# Fitting a minibinder to a Streptomyces ATP-binding protein

The site on this Streptomyces ATP-binding protein poses a mixed chemical problem. Arginines, which carry positive charge and favor water or acidic partners, sit among small aliphatic and large aromatic side chains that favor burial. A binder has to cover the nonpolar surface while accommodating the charges beside it. The starting design, an 85-residue minibinder, approaches mainly with its strands and loops.

Target sequence, possibly one domain of the protein: MQTSFEIARRAQGEEIPLRDALRVGATRRIARAYLSFHRLPSLAFPVSLILSELVTNAIQHSGGTEVTVTMQHEDDLLYAGVTSDVPGNLTFRETSEDAENGRGLLLVMVTVSGLDGTWGVSDDQRTVWCLLPTEGGAQ

Starting binder sequence: MDYIVEPEFPGSRDAQLTVTIGGHRFTLVLVPADPDSYEVVLFTKEADEKTLKKYEDELLDILSKATGISKEELRERATRVSLFQ

The predicted pose of the binder on its target:
């Protein structure tokens, strides 16, 4: 599954438009449906949490105009990733010193670790992703 | 119809349903796209755009009954429709 939506280009500190805020909720509901359809209901809550934080981060911090959500289930692994049309994940590097600016991404890291998963940032700095075991913790 | 999901926030109209129509199993999701429009998302293993077109009226009837949104409003305000496998 791959779905994309437009977001308003923002300067730092500007309020998120209602349309863009609604996309966070929409992403949660679509992800829950994807996991239900693929028979992964135990992952619905933690993945909804991960994607909510990643989409919110992309809307707030990317400086871009398009966000893409990707989910793929193959070989007992679930991939979930959020891509912006521009690089913008500077908040991720600052989480260790400013917990308030990085709390959402810290929550993602803790949640992924609690599921025996991995996470990363793409080389072009546009995608934050996770990879989660679906059947007993082995790849 | 397996269940209707409670709204994520006051005034939202959203739902998630699993139905079988013409031997095809669909998971349907209605979510707000903006304050005045909806996205309809469908998951299915077998259906394509021809199959969706064939059962469109039945899918809209089911979604209308589950959400309380008229079929006319759904047709007018569902500005985004997505199909995934």
């Amino acid at each position: 599954m791959q779905t994309s939506f437009e977001i308003a280009r923002r300067a730092q500190g500007e309020e998120i438009p209602l349309r863009d805020a609604l996309r966070v909720g929409a992403t949660r509901r679509i992800a829950r449906a994807y996991l239900s359809f693929h028979r992964l209901p135990s992952l619905a809550f933690p993945v909804s949490l991960i994607l909510s934080e990643l989409v919110t981060n992309a809307i707030q911090h990317s400086g871009g105009t398009e966000v893409t959500v990707t989910m793929q289930h193959e070989d007992d692994l679930l991939y979930a990733g959020v891509t912006s049309d521009v690089p913008g994940n500077l908040t991720f590097r600052e989480t260790s010193e400013d917990a308030e600016n990085g709390r959402g991404l810290l929550l993602v890291m803790v949640t992924v670790s609690g599921l025996d998963g991995t996470w990363g940032v793409s080389d072009d700095q546009r995608t934050v992703w996770c990879l989660l075991p679906t059947e007993g913790g082995a790849q | 119809m397996d269940y209707i999901v409670e709204p994520e926030f006051p005034g939202s109209r959203d739902a998630q349903l699993t139905v079988t129509i013409g031997g095809h199993r669909f998971t349907l999701v209605l979510v707000p796209a903006d304050p005045d429009s909806y996205e309809v998302v469908l998951f299915t293993k077998e259906a394509d755009e021809k199959t969706l077109k064939k059962y469109e009226d039945e899918l809209l009837d089911i979604l209308s009954k589950a959400t309380g949104i008229s079929k006319e409003e759904l047709r007018e305000r569902a500005t985004r429709v997505s199909l995934f496998q």

All structures and binding outcomes here are computed rather than measured, reflecting how a model judges each variant's interface. Every change is to the binder, and each step starts from the best design so far.

## The strands facing the target's helices

Step 1 combines P32Y and A33D in strand 3 with F43N in strand 4, which makes for a much worse predicted binder. Beforehand, binder P32 rests on target L22, binder A33 grazes target R19 and R23, and binder F43 lies against target M1, A33, Y34 and F37. The variant has no reliable pose. A small polar asparagine seems a poor cover for that nonpolar patch, but the three changes cannot be separated.

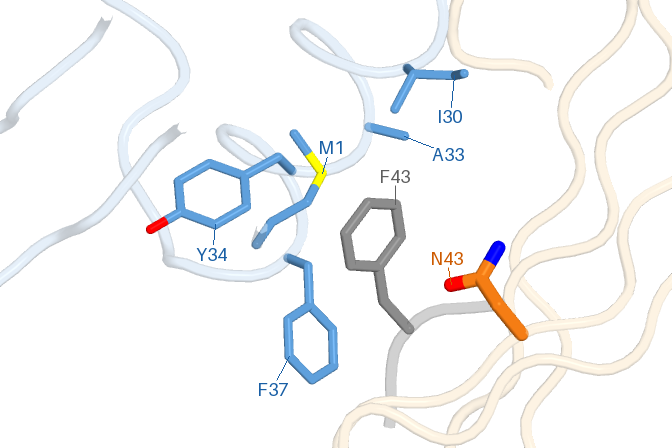
F43N laid onto the earlier pose, with the old side chain in gray, the new one in orange, and target residues including M1, A33, Y34 and F37 in blue. Only one of the repeated predictions is pictured each time, with dashes for its possible hydrogen bonds; some don't hold up in repeat predictions, and the text doesn't count them.

Step 2 brings E8W, A33G and F43T, and the computed outcome is strongly negative for binding. Binder E8, in a loop, starts with salt bridges to target R28 and R29, which tryptophan cannot form. Glycine removes the methyl group at binder position 33, and threonine offers far less surface than F43. The model finds no convincing placement, and any of the three could contribute.

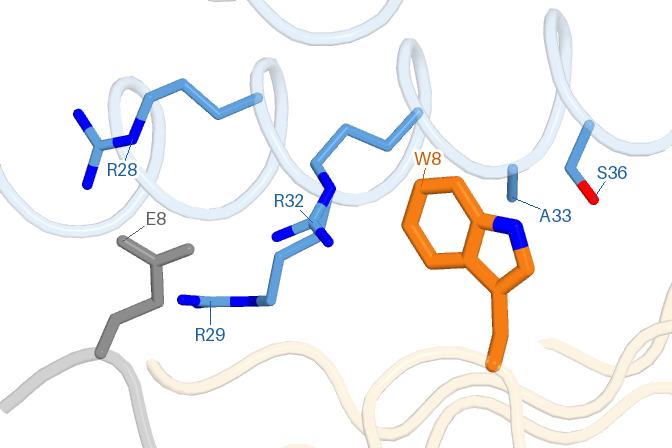
E8W overlaid on the earlier pose, near target R28, R29 and R32.

In step 3, with Q16V, V29W and P32F, predicted affinity falls sharply. The original binder residues, in strands 2 and 3, touch target A33, R29 and L22 respectively. Two large rings may crowd a face built from compact side chains, though there is no dependable pose in which to check this.

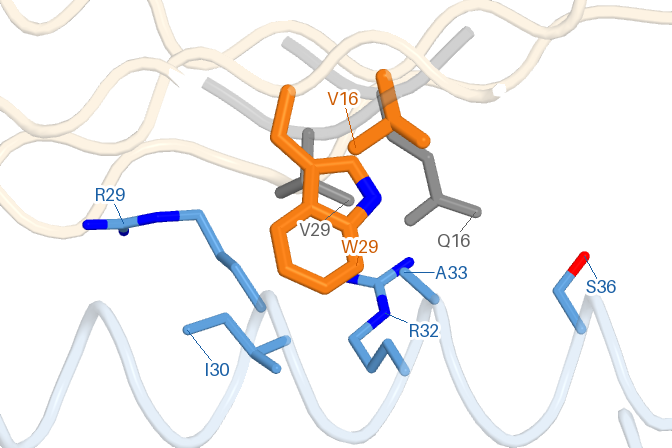
V29W and Q16V overlaid on the earlier pose, beside target R29, R32 and A33.

Step 4 swaps in F9L, R80K and F84L, leaving a binder predicted to be about as good. Binder position 9 has no steady target contact before or after. In strand 5, K80 keeps the arginine's hydrogen bond to the backbone of target S4, still near the like charge of target R23, but drops the bond to target T3. Binder L84 keeps target M1 and lets go of Q2. These conservative changes seem tolerated together, but are not carried forward.

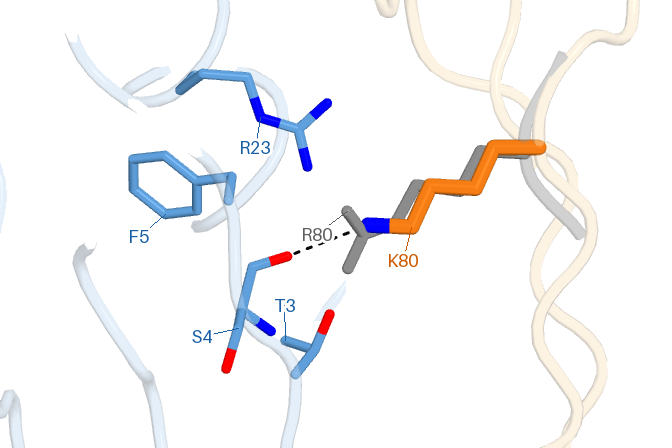
R80K beside target T3, S4, F5 and R23.

Step 5 introduces D14E, A33W and F43W, giving a far worse binder in the model. Binder D14, in a loop, originally packs against target R29 and pairs with its charge. Glutamate keeps the acid but lengthens it, while the tryptophans add bulk near target R23 and on the patch around target F37. Crowding is plausible, but no trustworthy pose emerges to confirm it.

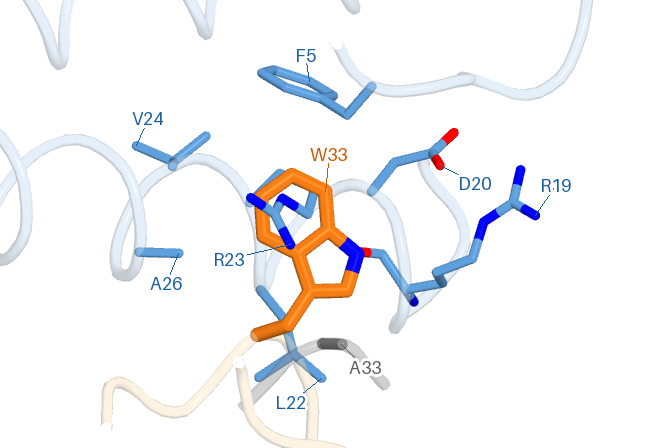
A33W overlaid on the earlier pose, near target R19, L22 and R23.

## The binder's loops and their surroundings

For step 6, the changes are E8M, F9Y and L30I, and the computed result is negative for binding. Binder M8 gives up the salt bridges to target R28 and R29, instead touching R32 and A33 and making a backbone hydrogen bond to S36. Binder Y9 reaches target R32, P41 and A44, and binder I30 makes a backbone bond to target R29.

The neighbors shift as well. Binder D14 pairs with target R32, V29 moves from target R29 to A33, and V31 reaches target I30, while Q16 and P32 lose their packing. The new contacts apparently do not repay what the rearrangement costs.

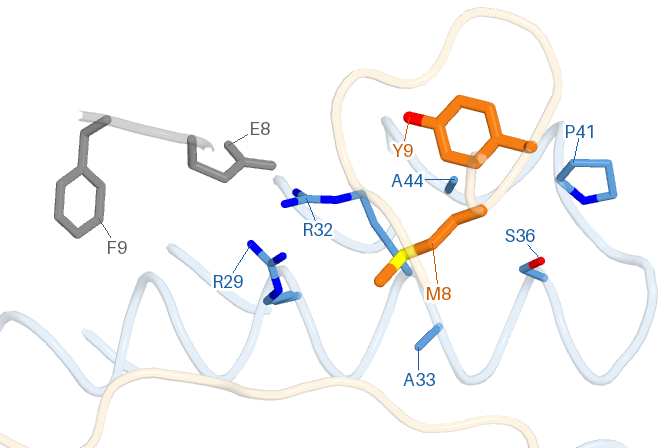
E8M and F9Y, with the old binder laid onto the new pose, near target R32, A33, S36, P41 and A44.

In step 7, following E8K alone, modelled affinity drops steeply. A positive side chain replaces the acid that pairs with target R28 and R29, and the complex no longer has a credible pose. Turning attraction into repulsion is the likely cause. The tryptophan and methionine variants also lack this acid, which fits a preference for negative charge here.

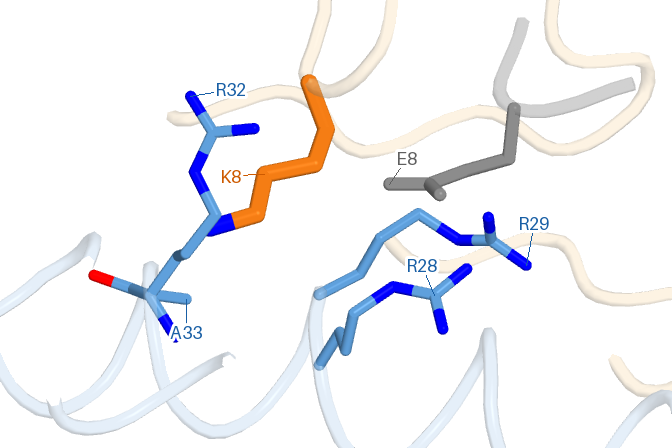
E8K overlaid on the earlier pose, facing target R28, R29 and R32.

Step 8 swaps in K45A, leaving a much weaker predicted binder. The long side chain of binder K45, in the loop after strand 4, lies against target F37. With alanine, the model cannot place the binder with confidence. That contact alone is a thin explanation for so large an effect.

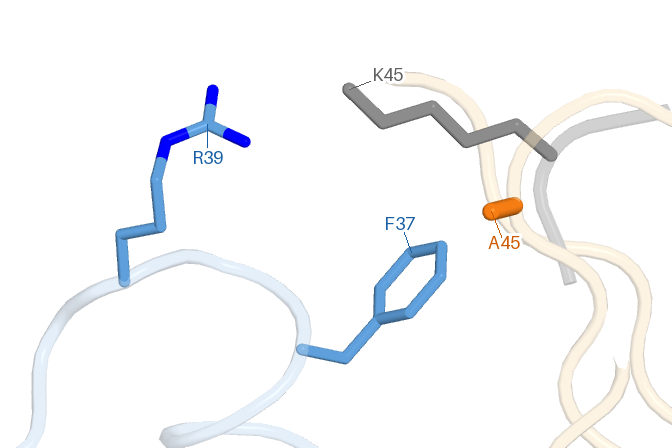
K45A near target F37 and R39.

Step 9 combines F9I, P35Y and F84A, which makes for a worse predicted binder. Binder position 9 remains without a steady contact. Binder P35 touches target L18 and L22, whereas tyrosine keeps only L18, and binder A84 holds target M1 without Q2. Binder V29 gains target A33, but P32 leaves target L22 and R80 loses its bond to target T3. Thinner packing at both edges may account for the decline.

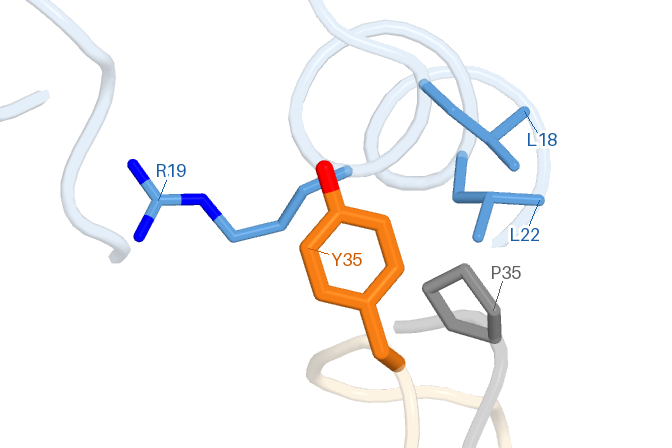
P35Y beside target L18, R19 and L22.

## Helix 1 and strand 4

Step 10 is T51I, and its computed outcome is positive for binding. This position in the binder's helix 1 has no steady target contact as either residue, so the contacts do not explain the gain. Isoleucine might improve the binder's internal packing. Binder K45 actually leaves target F37, which suggests that contact is dispensable. T51I is carried forward in the new best design so far.

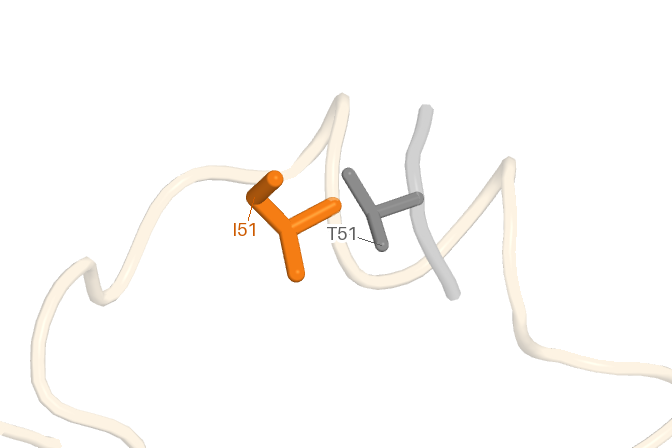
T51I, with no target residue close enough to be drawn.

With T44S in step 11, predicted affinity decreases. Threonine and serine at this strand 4 position both merely brush target F37. Binder K45 returns to F37 but also approaches the positive target R39, and binder P32 comes off target L22. Serine lacks the branching that suits threonine to strands, so a looser local backbone is one possible reason.

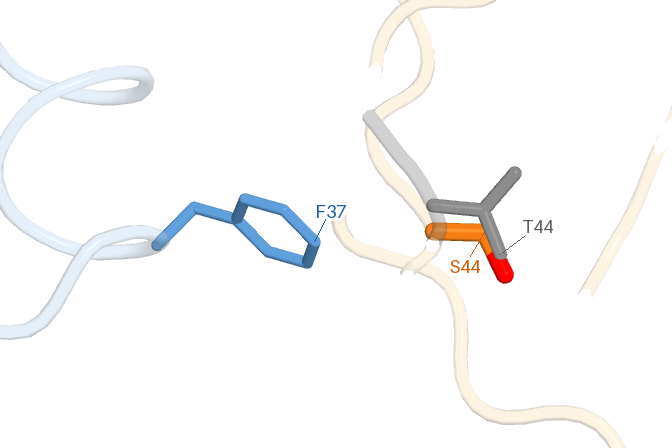
T44S next to target F37.

## The surface around target A33 and F37

Step 12 swaps in Q16E, V31I and F84L, leaving a binder expected to be far weaker. Binder E16 keeps its packing on target A33 and adds a salt bridge to R32. Binder I31 adds target I30 to the valine's contacts with A26 and R29. Binder F84, which now spans target M1, Q2 and T3, keeps only M1 as leucine, and binder P32 loses target L22. These mixed effects do not readily explain so large a decline, and an added salt bridge evidently guarantees nothing.

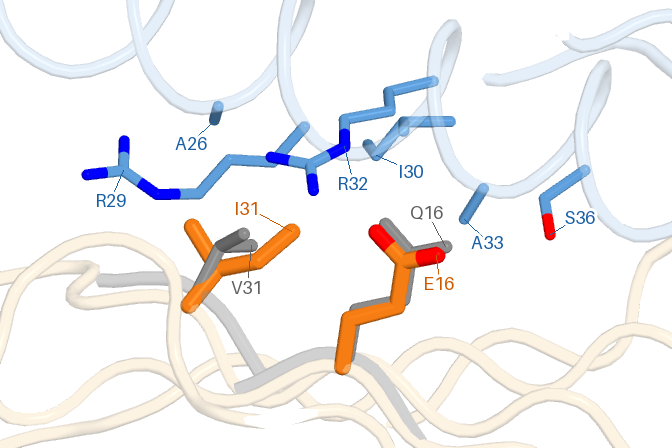
Q16E and V31I among target A26, R29, I30, R32 and A33.

Step 13, F43H alone, makes for a much worse predicted binder. Histidine keeps a flat ring, but a smaller and more polar one, where binder F43 covers target M1, A33, Y34 and F37. No reliable pose results. Ring shape appears insufficient, and the patch probably needs a nonpolar surface too.

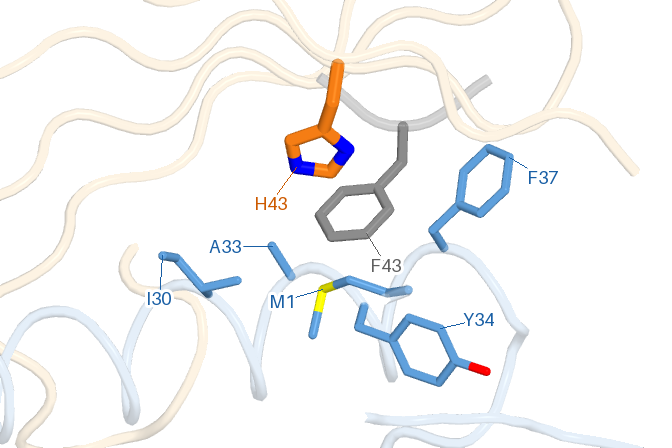
F43H overlaid on the earlier pose, against target M1, A33, Y34 and F37.

Step 14 is Q16K, with a computed outcome that is strongly negative for binding. Lysine still touches target A33 as glutamine does, while binder P32 slips from target L22. Positive charge near the target's arginines may be unwelcome. However, the valine and glutamate variants also fare poorly, albeit alongside other changes, so charge may be only part of the reason.

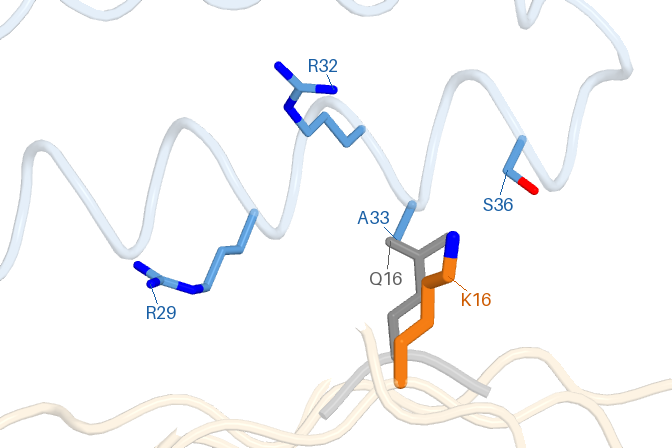
Q16K near target R29, R32, A33 and S36.

In step 15, following F43R, predicted affinity falls greatly. A flexible, charged side chain replaces the ring that covers target M1, A33, Y34 and F37, and the model settles on no convincing complex. Burying a charge there is likely costly. Together with F43H, this points to a need for a well-fitted hydrophobic group.

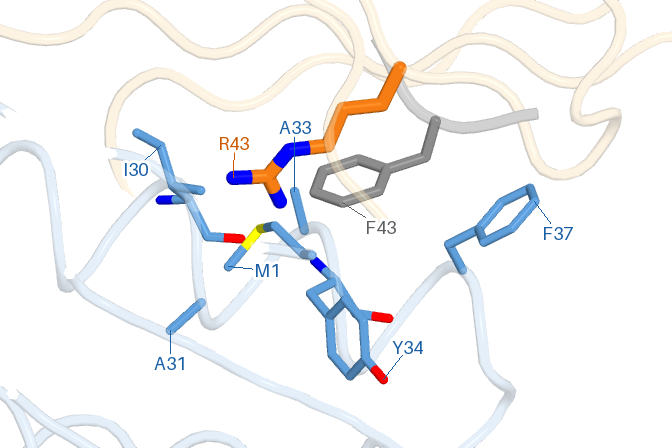
F43R overlaid on the earlier pose, among target M1, A33, Y34 and F37.

Step 16 swaps in E8M, T27M and F84S, leaving a far weaker binder in the model. Binder M8 packs on target R29 but cannot keep the salt bridge. In strand 3, binder M27 adds target S36 to the threonine's contacts with A33 and F37. Binder S84 only skims target M1, where phenylalanine covers M1, Q2 and T3. Binder K45 regains target F37, and P32 loses target L22. The missing acid and ring plausibly outweigh the added packing.

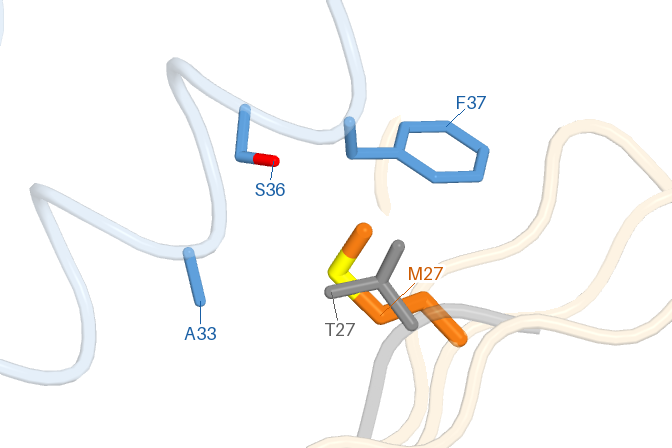
T27M against target A33, S36 and F37.

## Strands 3 and 5 and the target's N-terminus

Step 17 combines A33L, S82Q and Q85N, which makes for a better predicted binder. Binder L33 packs on target R23, which alanine only grazes; the arginine's hydrocarbon stem is a reasonable partner for leucine. Binder Q82 hydrogen-bonds to target T3, where the shorter serine has no steady contact. Terminal binder N85 lightly touches target Y34, F37 and H38 as before, and now M1.

Binder V29 also gains target A33, while binder P32, D34 and P35 release target L22, R19 and L18, so those contacts appear nonessential. No single change can take the credit, and all three join T51I in the best design so far.

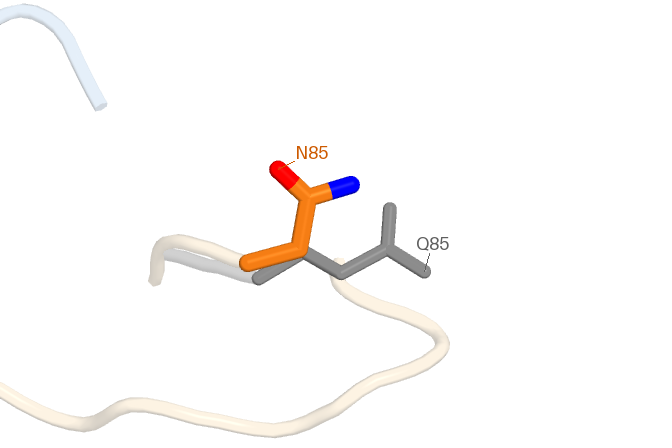
Q85N, with no target residue near enough to be drawn.

Step 18 brings L33S, F43I and R80G, and the computed outcome is heavily negative for binding. Binder S33 only brushes target R19, L22 and R23. Binder I43 keeps target A33, Y34 and F37 but misses M1, and G80 forfeits the hydrogen bonds to target T3 and S4. Binder V29 also leaves target A33. Shrinking three side chains seems to strip support from several places at once.

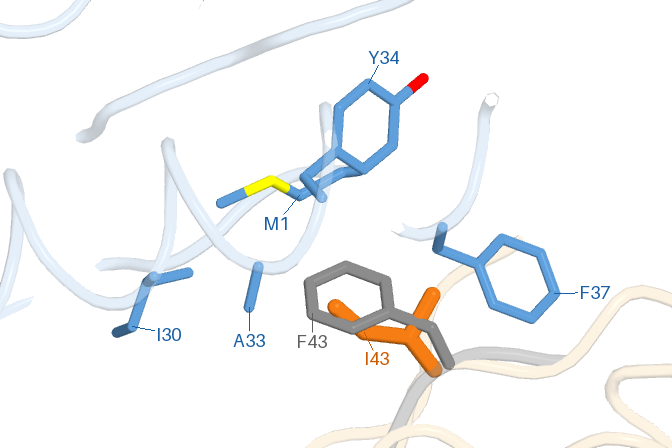
F43I beside target M1, A33, Y34 and F37.

With L30I alone in step 19, modelled affinity decreases. In strand 3, binder L30 has no steady target contact, and isoleucine makes only a glancing one with target R29. The contacts do not explain the decline. Branching closer to the backbone may disturb the strand's packing, which would also fit step 6.

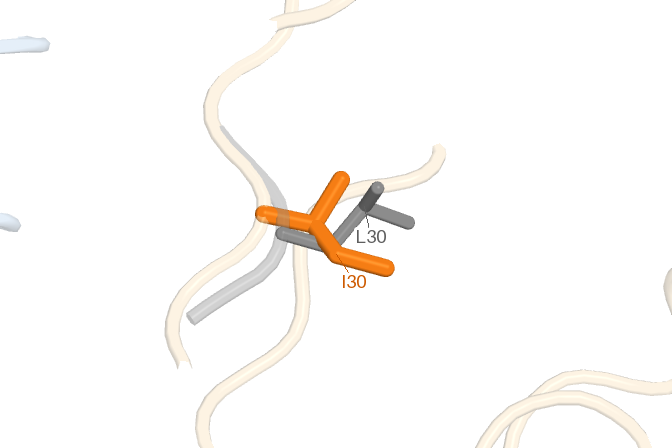
L30I, with no target residue within drawing range.

## The interface as a whole

The overall best design comes from step 17. It carries A33L, T51I, S82Q and Q85N, has a confidently modelled interface, and is predicted to bind better than the starting design.

Final binder sequence: MDYIVEPEFPGSRDAQLTVTIGGHRFTLVLVPLDPDSYEVVLFTKEADEKILKKYEDELLDILSKATGISKEELRERATRVQLFN

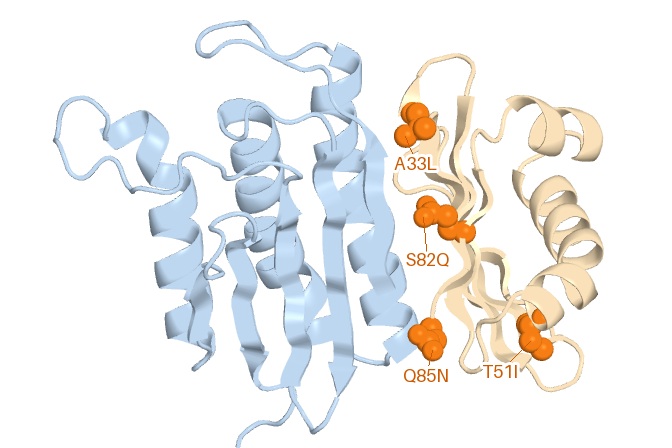
The whole final complex, with the target in pale blue, the binder in pale orange, and side chains that differ from the start as orange spheres.

The predictions favor phenylalanine at binder position 43, covering target M1, A33, Y34 and F37. Histidine or arginine alone is very damaging there, and no variant with another replacement does well. Around it, compact binder T27, V29, V31 and V41 meet target F37, A33, A26 and I30 respectively, and neutral binder Q16 rests on target A33.

Toward the target's arginines, the predictions favor keeping an acid at binder position 8, which pairs with target R32 in the final model. Target R23 takes a salt bridge from binder E39 and packing from binder L33. At the target's N-terminus, the favored design offers hydrogen bonds from binder R80 and Q82 and a broad ring at F84, although lysine at 80 and leucine at 84 are tolerated in one combination.

The predictions argue against lysine at binder positions 8 and 16, polar or charged groups at 43, and trimming K45 to alanine. They also favor binder L30, T44 and I51, which have little or no direct contact, so even a conservative change beside the interface cannot be assumed harmless.